The starting design is a 65-residue minibinder modelled against a thioesterase domain-containing protein from Alphaproteobacteria. It lays its third strand alongside a target strand and rests its second helix against a target helix.

Target sequence: MTVHTLPARVYWEDTDASGLVYHASYIRFMERGRTELLRSLGIEQSQLLDRALGIPIYFVVRAMQLDFRKPAALDDMLSVETRPMELGGASLTLDQRVLRGDETLVTAIVKVVCVEAGRARRLPHDVREKFERLVAGDIDR

Starting binder sequence: MLSEKELAKLEAFKKGAPKPIINVDGIEMTFEKDGKSNKVTIKMDDFFFKKEYLFILDIIEYVFR

Here is the predicted structure of the unmutated complex.
Amino acid sequence: MTVHTLPARVYWEDTDASGLVYHASYIRFMERGRTELLRSLGIEQSQLLDRALGIPIYFVVRAMQLDFRKPAALDDMLSVETRPMELGGASLTLDQRVLRGDETLVTAIVKVVCVEAGRARRLPHDVREKFERLVAGDIDR
Amino acid sequence: MLSEKELAKLEAFKKGAPKPIINVDGIEMTFEKDGKSNKVTIKMDDFFFKKEYLFILDIIEYVFR
Repeated sequence: MTVHTLPARVYWEDTDASGLVYHASYIRFMERGRTELLRSLGIEQSQLLDRALGIPIYFVVRAMQLDFRKPAALDDMLSVETRPMELGGASLTLDQRVLRGDETLVTAIVKVVCVEAGRARRLPHDVREKFERLVAGDIDR
Repeated sequence: MLSEKELAKLEAFKKGAPKPIINVDGIEMTFEKDGKSNKVTIKMDDFFFKKEYLFILDIIEYVFR
């Protein structure tokens, strides 16, 4: 699969008093989307943090470009799409979207970097291979 | 957390001034809006803990409300 999809129901906690979703809530939805993409590839971030003999590794957001186009509201059922765009030595760039049905509400370009001991490091080999296969599938036309 | 100078830039943007660049604790934020979309670009010079992430979310909400 070249696009990961995560459902997200809008609850009161996600909205202001009028029932419209906070801008920040979309960012939290997208964070969950990235987490579940990694999980679907067998990459559990808690295990990377709990390395027995090594310094923990983790992914952090290095850059984010967000476009808030249309609001969502209380009780909406949203879909968070995450697809890989580009793979670097230490980084992965992801294209994320928040949709309601066929309607795109928010788009984001998110660059994440693999970090160890406060410094960027090369992606682990098995992580890189998994993303290479996904990126290749996205460009098979 | 925001200085008076950075806050004044955000207030000016909300009143129609062009694209401010906000720098706080190694985080650069650029805001842009037109009639159809509200845009923000975020770049981080250093990697930070979740506390700085939550601060970024608060700024975005303040600006686009």

Binder residues Asn38, Val40, Ile42 and Met44 form backbone hydrogen bonds with target Phe68, Leu66, Met64 and Arg62, respectively. In the following binder loop, Phe47 covers a patch of target valines, while the helix presents Tyr53, Leu57, Ile60, Glu61 and Phe64. All structures here are computed, and every change in binding is a prediction rather than a measurement. Mutations are always in the binder, and each variant is built from and compared with the best design so far, the incumbent.

The first variant combines Asn38→Gln and Phe47→Tyr. Asn38 pairs with and lies against target Phe68; Phe47 contacts target Val60, Val113 and Val115. Predicted affinity is far lower. The variant cannot be placed reliably on the target, so there are no new contacts to read, and this pair alone cannot show which mutation is responsible.

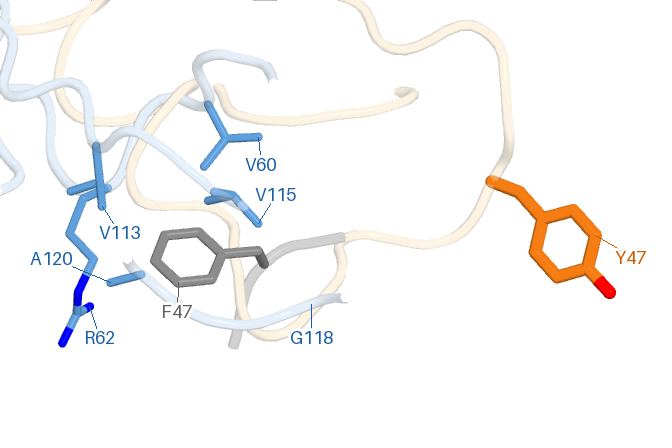
Phe47→Tyr, overlaid on the earlier pose near target Val60, Val113 and Val115, with the old side chain gray, the new one orange and target residues blue. Here and below, any dashes link polar atoms that lie close in one sampled model; a bond that most other predictions lack is treated as absent in the text.

Lys43→Glu reverses the charge of a strand residue that only grazes target Arg62 and Ala63. Predicted binding is essentially unchanged, and the incumbent stays. The glutamate is just as peripheral, which probably explains why an acid near an arginine brings no benefit.

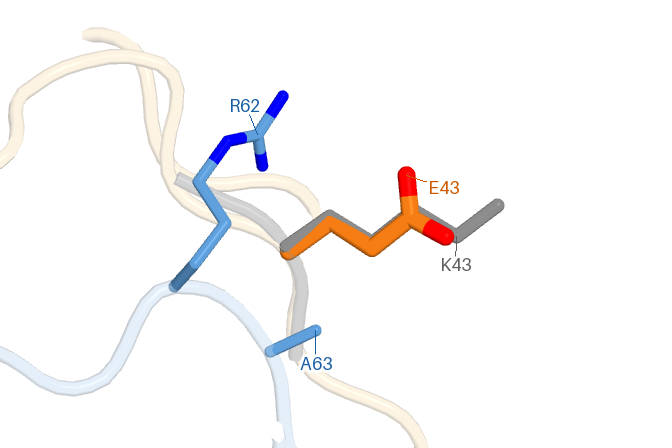
Lys43→Glu beside target Arg62 and Ala63.

Ser37→Leu and Met44→Trp alter both ends of the strand. Ser37 hydrogen-bonds to target Asp67 and touches target Arg69, while Met44 holds target Arg62 through its backbone. This variant scores below the incumbent. Leu37 retains only the contact with target Arg69; Trp44 keeps the backbone bonds and spreads over target Val61, Arg62 and Ala63. Added contact evidently does not guarantee a gain, though either mutation could carry the cost.

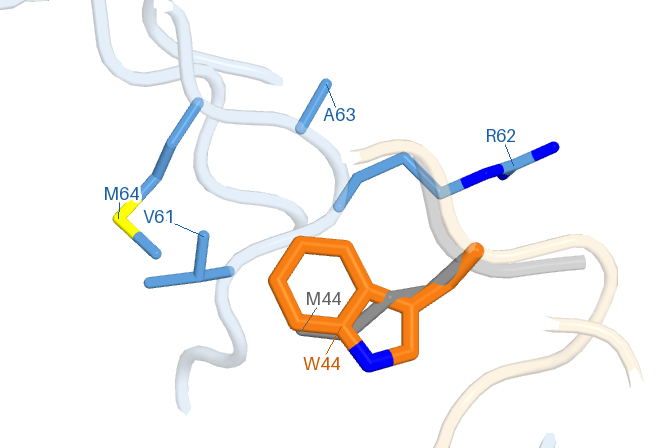
Met44→Trp with target Val61, Arg62, Ala63 and Met64.

Asn38→Lys changes only the residue paired with target Phe68. It is predicted to weaken binding greatly, and no dependable bound arrangement emerges. Lysine could make the same backbone bonds, so the side chain appears to matter: a long, charged one may not fit where a short amide does.

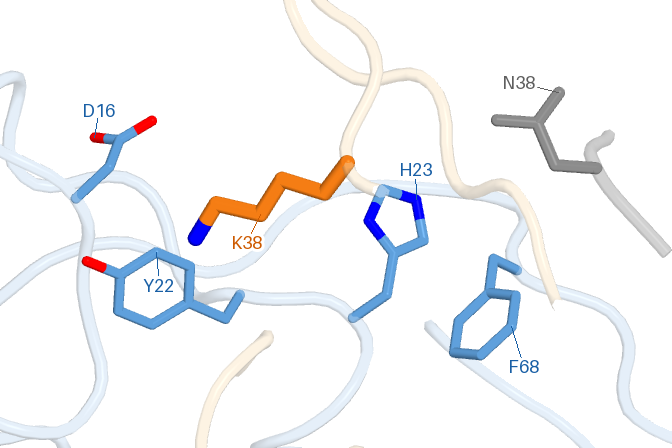
Asn38→Lys, overlaid on the earlier pose near target Tyr22, His23 and Phe68.

In the loop, Asp45→Tyr replaces an acid that just brushes target Arg62. The variant scores level with the incumbent and is not kept. The ring makes equally little contact, suggesting that this side chain contributes little directly to the interface.

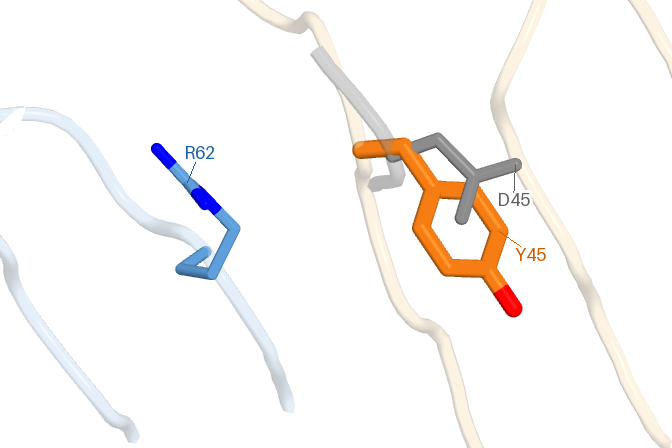
Asp45→Tyr near target Arg62.

Asp45→Lys changes that same lightly engaged residue, together with Phe48→Met at a position with no stable target contact. Predicted affinity is far higher, and this variant becomes the incumbent. Lys45 remains marginal, but Met48 lies against target Val61 and forms a backbone hydrogen bond with it. Nearby, the backbone of binder Asp46 bonds to target Arg62, and binder Phe49 meets target Val60. A flexible methionine plausibly lets the loop settle against the target strand, although the two mutations are not separated here.

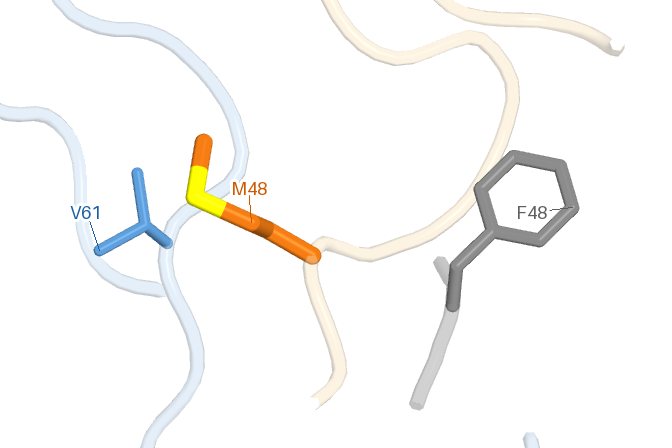
Phe48→Met beside target Val61, with the old binder overlaid on the new pose.

On the helix, Tyr53→Leu replaces a ring that rests on target Ile27. The variant scores below the incumbent. Leucine scarcely reaches that isoleucine, and binder Leu57 loses target Arg28, although binder Ile60 and Glu61 gain contacts with target His23. The longer aromatic side chain probably helps seat this end of the helix.

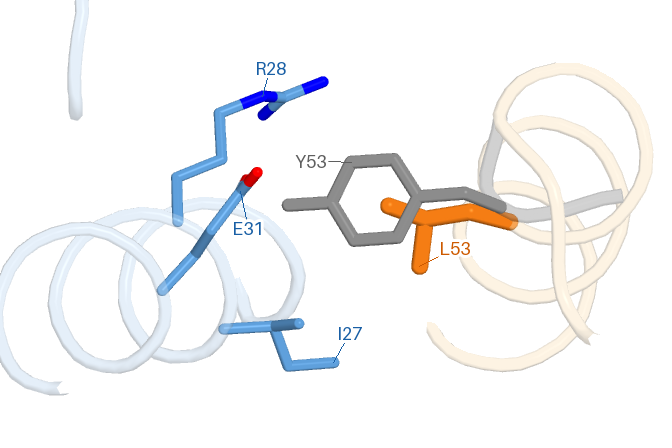
Tyr53→Leu with target Ile27, Arg28 and Glu31.

Met48→Ile exchanges one hydrophobic side chain for another at the residue that touches and hydrogen-bonds to target Val61. Predicted affinity is much lower. Ile48 loses both interactions and merely skims target Val60. Binder Asp46, Phe49 and Leu57 also let go of target Arg62, Val60 and Arg28, respectively. Because Lys45 is still present, this isolates the importance of Met48. Isoleucine branches next to the backbone, which may disfavor the loop shape needed here.

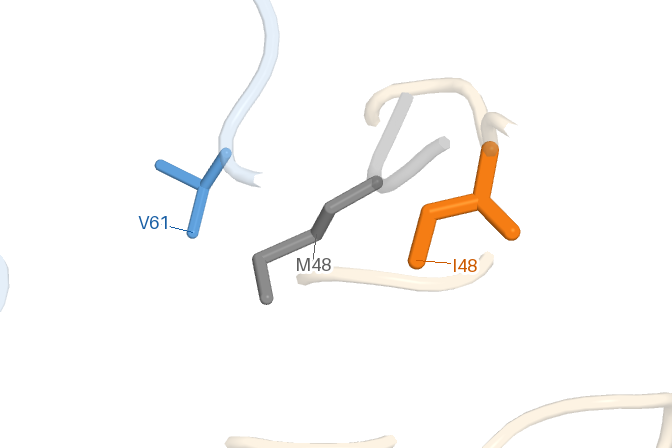
Met48→Ile near target Val61.

Met48→Pro comes with Leu57→Ile, changing the partner of target Val61 and a helix residue that spans target Ala24, Ile27 and Arg28. The pair scores far below the incumbent. Pro48 hardly contacts the target, the neighboring binder Asp46 and Phe49 interactions vanish again, and Ile57 reaches only target Ala24. Proline restricts the backbone and has no amide hydrogen to donate, so it probably disrupts the loop; reduced helix packing may add to the loss.

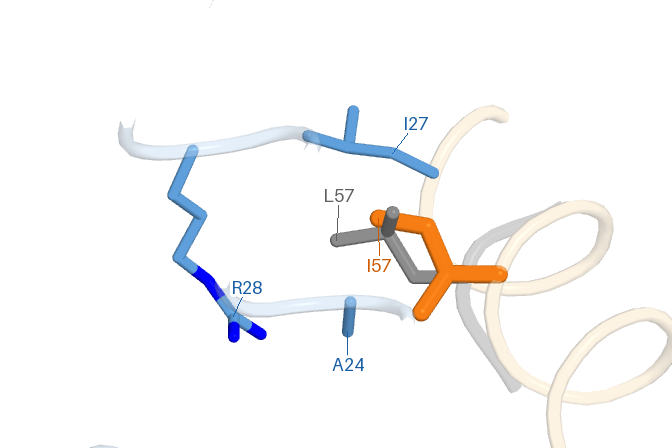
Leu57→Ile with target Ala24, Ile27 and Arg28.

Val63→Ala trims a helix residue that has no persistent contact with the target. The mutation is predicted to strengthen binding and is carried forward. Alanine does not engage the target either, so the contacts do not explain the gain. One possibility is that alanine, a better helix former than valine, steadies the binder's helix.

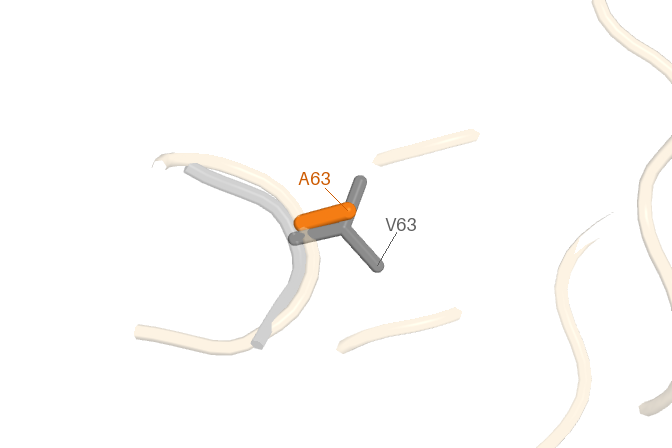
Val63→Ala, with no target residue close enough to be drawn.

Next come Thr41→Val and Phe47→Tyr. Thr41 lies against target Gln65, and Phe47 now reaches target Arg62, Arg119 and Ala120 as well as the three valines. Predicted affinity is about the same, and neither mutation is kept. Val41 preserves its contact, while Tyr47 keeps only the valines. Both seem tolerated, perhaps because each retains roughly the original shape.

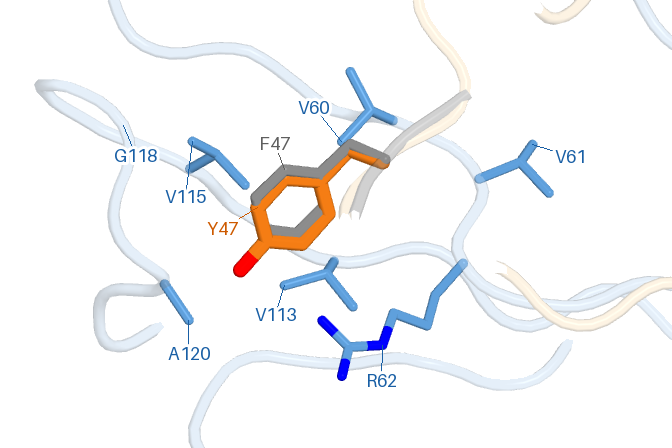
Phe47→Tyr among target Val60, Arg62, Val113, Val115 and Ala120.

Lys43→Glu is now paired with Met44→Lys. Lys43 makes only glancing contact with target Arg62, whereas Met44 both bonds to its backbone and leans against it. The variant is predicted to weaken binding. Glu43 touches target Ala63, and Lys44 keeps the backbone bond but loses the packing. Binder Tyr53 shifts from target Ile27 to target Val61 and Met64, and binder Phe49 and Leu57 lose contacts. Since Lys43→Glu was neutral earlier, Lys44 is the likelier cause, perhaps because it puts a positive charge beside an arginine.

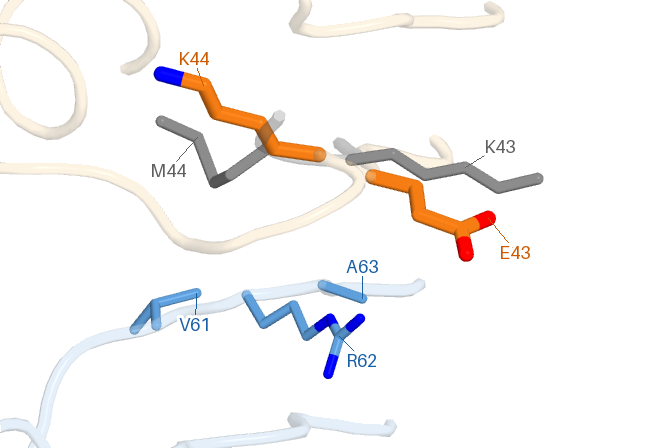
Met44→Lys and Lys43→Glu with target Val61, Arg62 and Ala63.

Val40→Arg and Ile42→Tyr change the middle of the strand, where the old residues pair with and nestle against target Leu66 and Met64. Predicted affinity is far lower, and the binder's position becomes uncertain. Larger, more polar side chains probably fit poorly in this hydrophobic seam, but their separate effects are unknown.

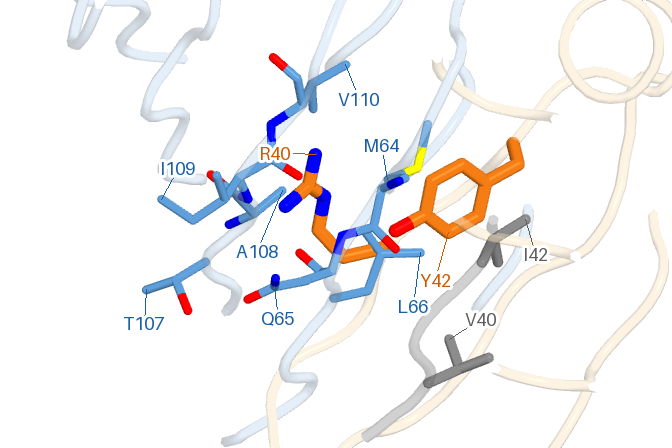
Val40→Arg and Ile42→Tyr, overlaid on the earlier pose near target Met64, Gln65 and Leu66.

Ser37→Ile replaces the serine that hydrogen-bonds to target Asp67 and touches target Arg69. This variant scores above the incumbent and takes its place. Isoleucine gives up the hydrogen bond but lies against both target residues. Its branched shape also suits a strand, which may help. The earlier leucine here reached only target Arg69, though its accompanying mutation prevents a clean comparison.

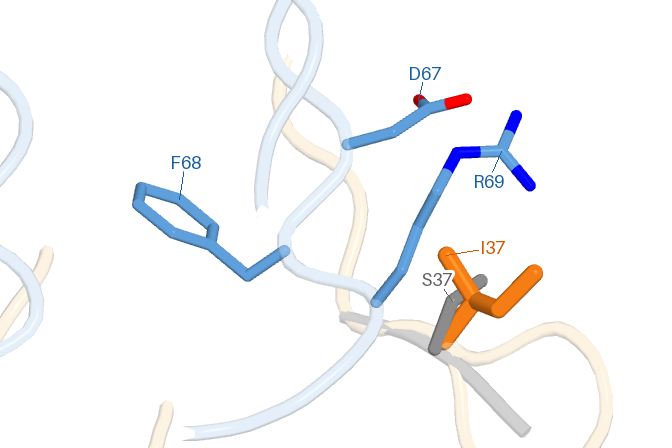
Ser37→Ile with target Asp67, Phe68 and Arg69.

Asn38→Gln, on its own, lengthens a residue that now hydrogen-bonds to target His23 as well as pairing with target Phe68. The mutation is predicted to weaken binding sharply, leaving no trustworthy model of the complex. Taken with the lysine result, this suggests a site with little room for a longer side chain, even one bearing the same amide. It could also account for the first variant's loss.

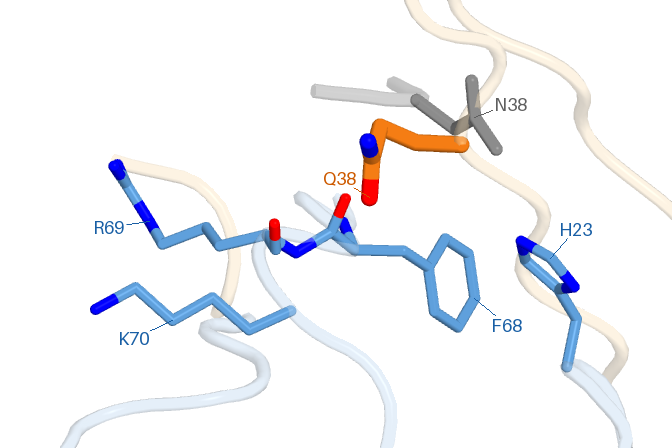
Asn38→Gln, overlaid on the earlier pose near target His23, Phe68 and Arg69.

Asp46→Asn and Phe47→Leu alter adjacent loop residues. The backbone of Asp46 bonds to target Arg62, and Phe47 covers the target's valine patch and its rim. The variant scores far below the incumbent. Asn46 disengages, while Leu47 retains the valines and target Arg119 but loses target Arg62 and Ala120. Binder Met48 loses its bond to target Val61, and binder Phe49 leaves target Val60; new hydrogen bonds from binder Met44 and Tyr53 do not compensate. The loop seems to work as a unit, and either mutation might unsettle it.

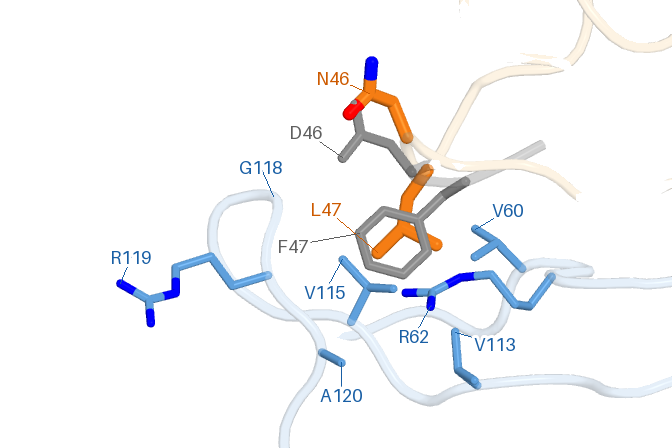
Phe47→Leu and Asp46→Asn with target Val60, Arg62, Val113, Val115 and Arg119.

The best design overall carries Ser37→Ile, Asp45→Lys, Phe48→Met and Val63→Ala. Its predicted affinity is far higher than that of the starting design, and its interface is modelled with confidence.

Final binder sequence: MLSEKELAKLEAFKKGAPKPIINVDGIEMTFEKDGKINKVTIKMKDFMFKKEYLFILDIIEYAFR

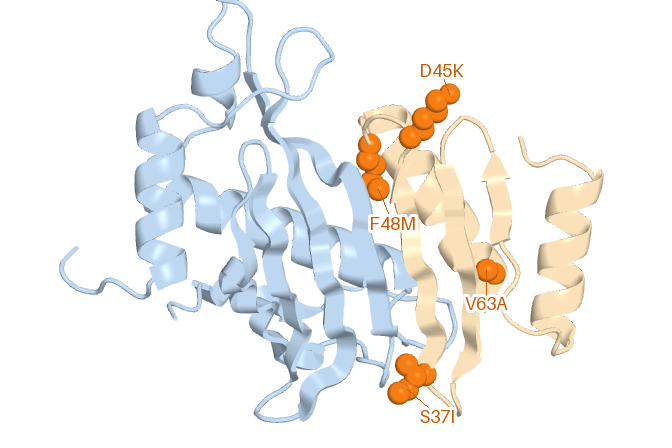
The whole final complex, with the target pale blue, the binder pale orange and the side chains that differ from the start as orange spheres.

The predictions favor a binder that pairs its backbone with the target strand from Val61 to Phe68. Along the binder strand, they favor isoleucine at 37, the short amide of Asn38, compact hydrophobic residues at 40 and 42, and methionine at 44. In the binder loop, they favor keeping Asp46, an aromatic ring at 47 over the target valines, and unbranched Met48 against target Val61, with binder Phe49 reaching target Tyr58 and Val60. On the binder helix, Tyr53, Leu57 and Ile60 cover target Ile27, Glu61 bonds to the backbone of target His23 and Ala24, and Phe64 meets target His23 and Phe68. Alanine is preferred to valine at binder position 63, while positions 41, 43 and 45 appear more permissive.

The predictions argue against lengthening the binder's side chain at 38, putting isoleucine at 48 or shortening Tyr53 to leucine. Less certainly, because these mutations come in pairs, they also disfavor bulky polar residues at 40 and 42, lysine or tryptophan at 44, asparagine at 46 with leucine at 47, and proline at 48.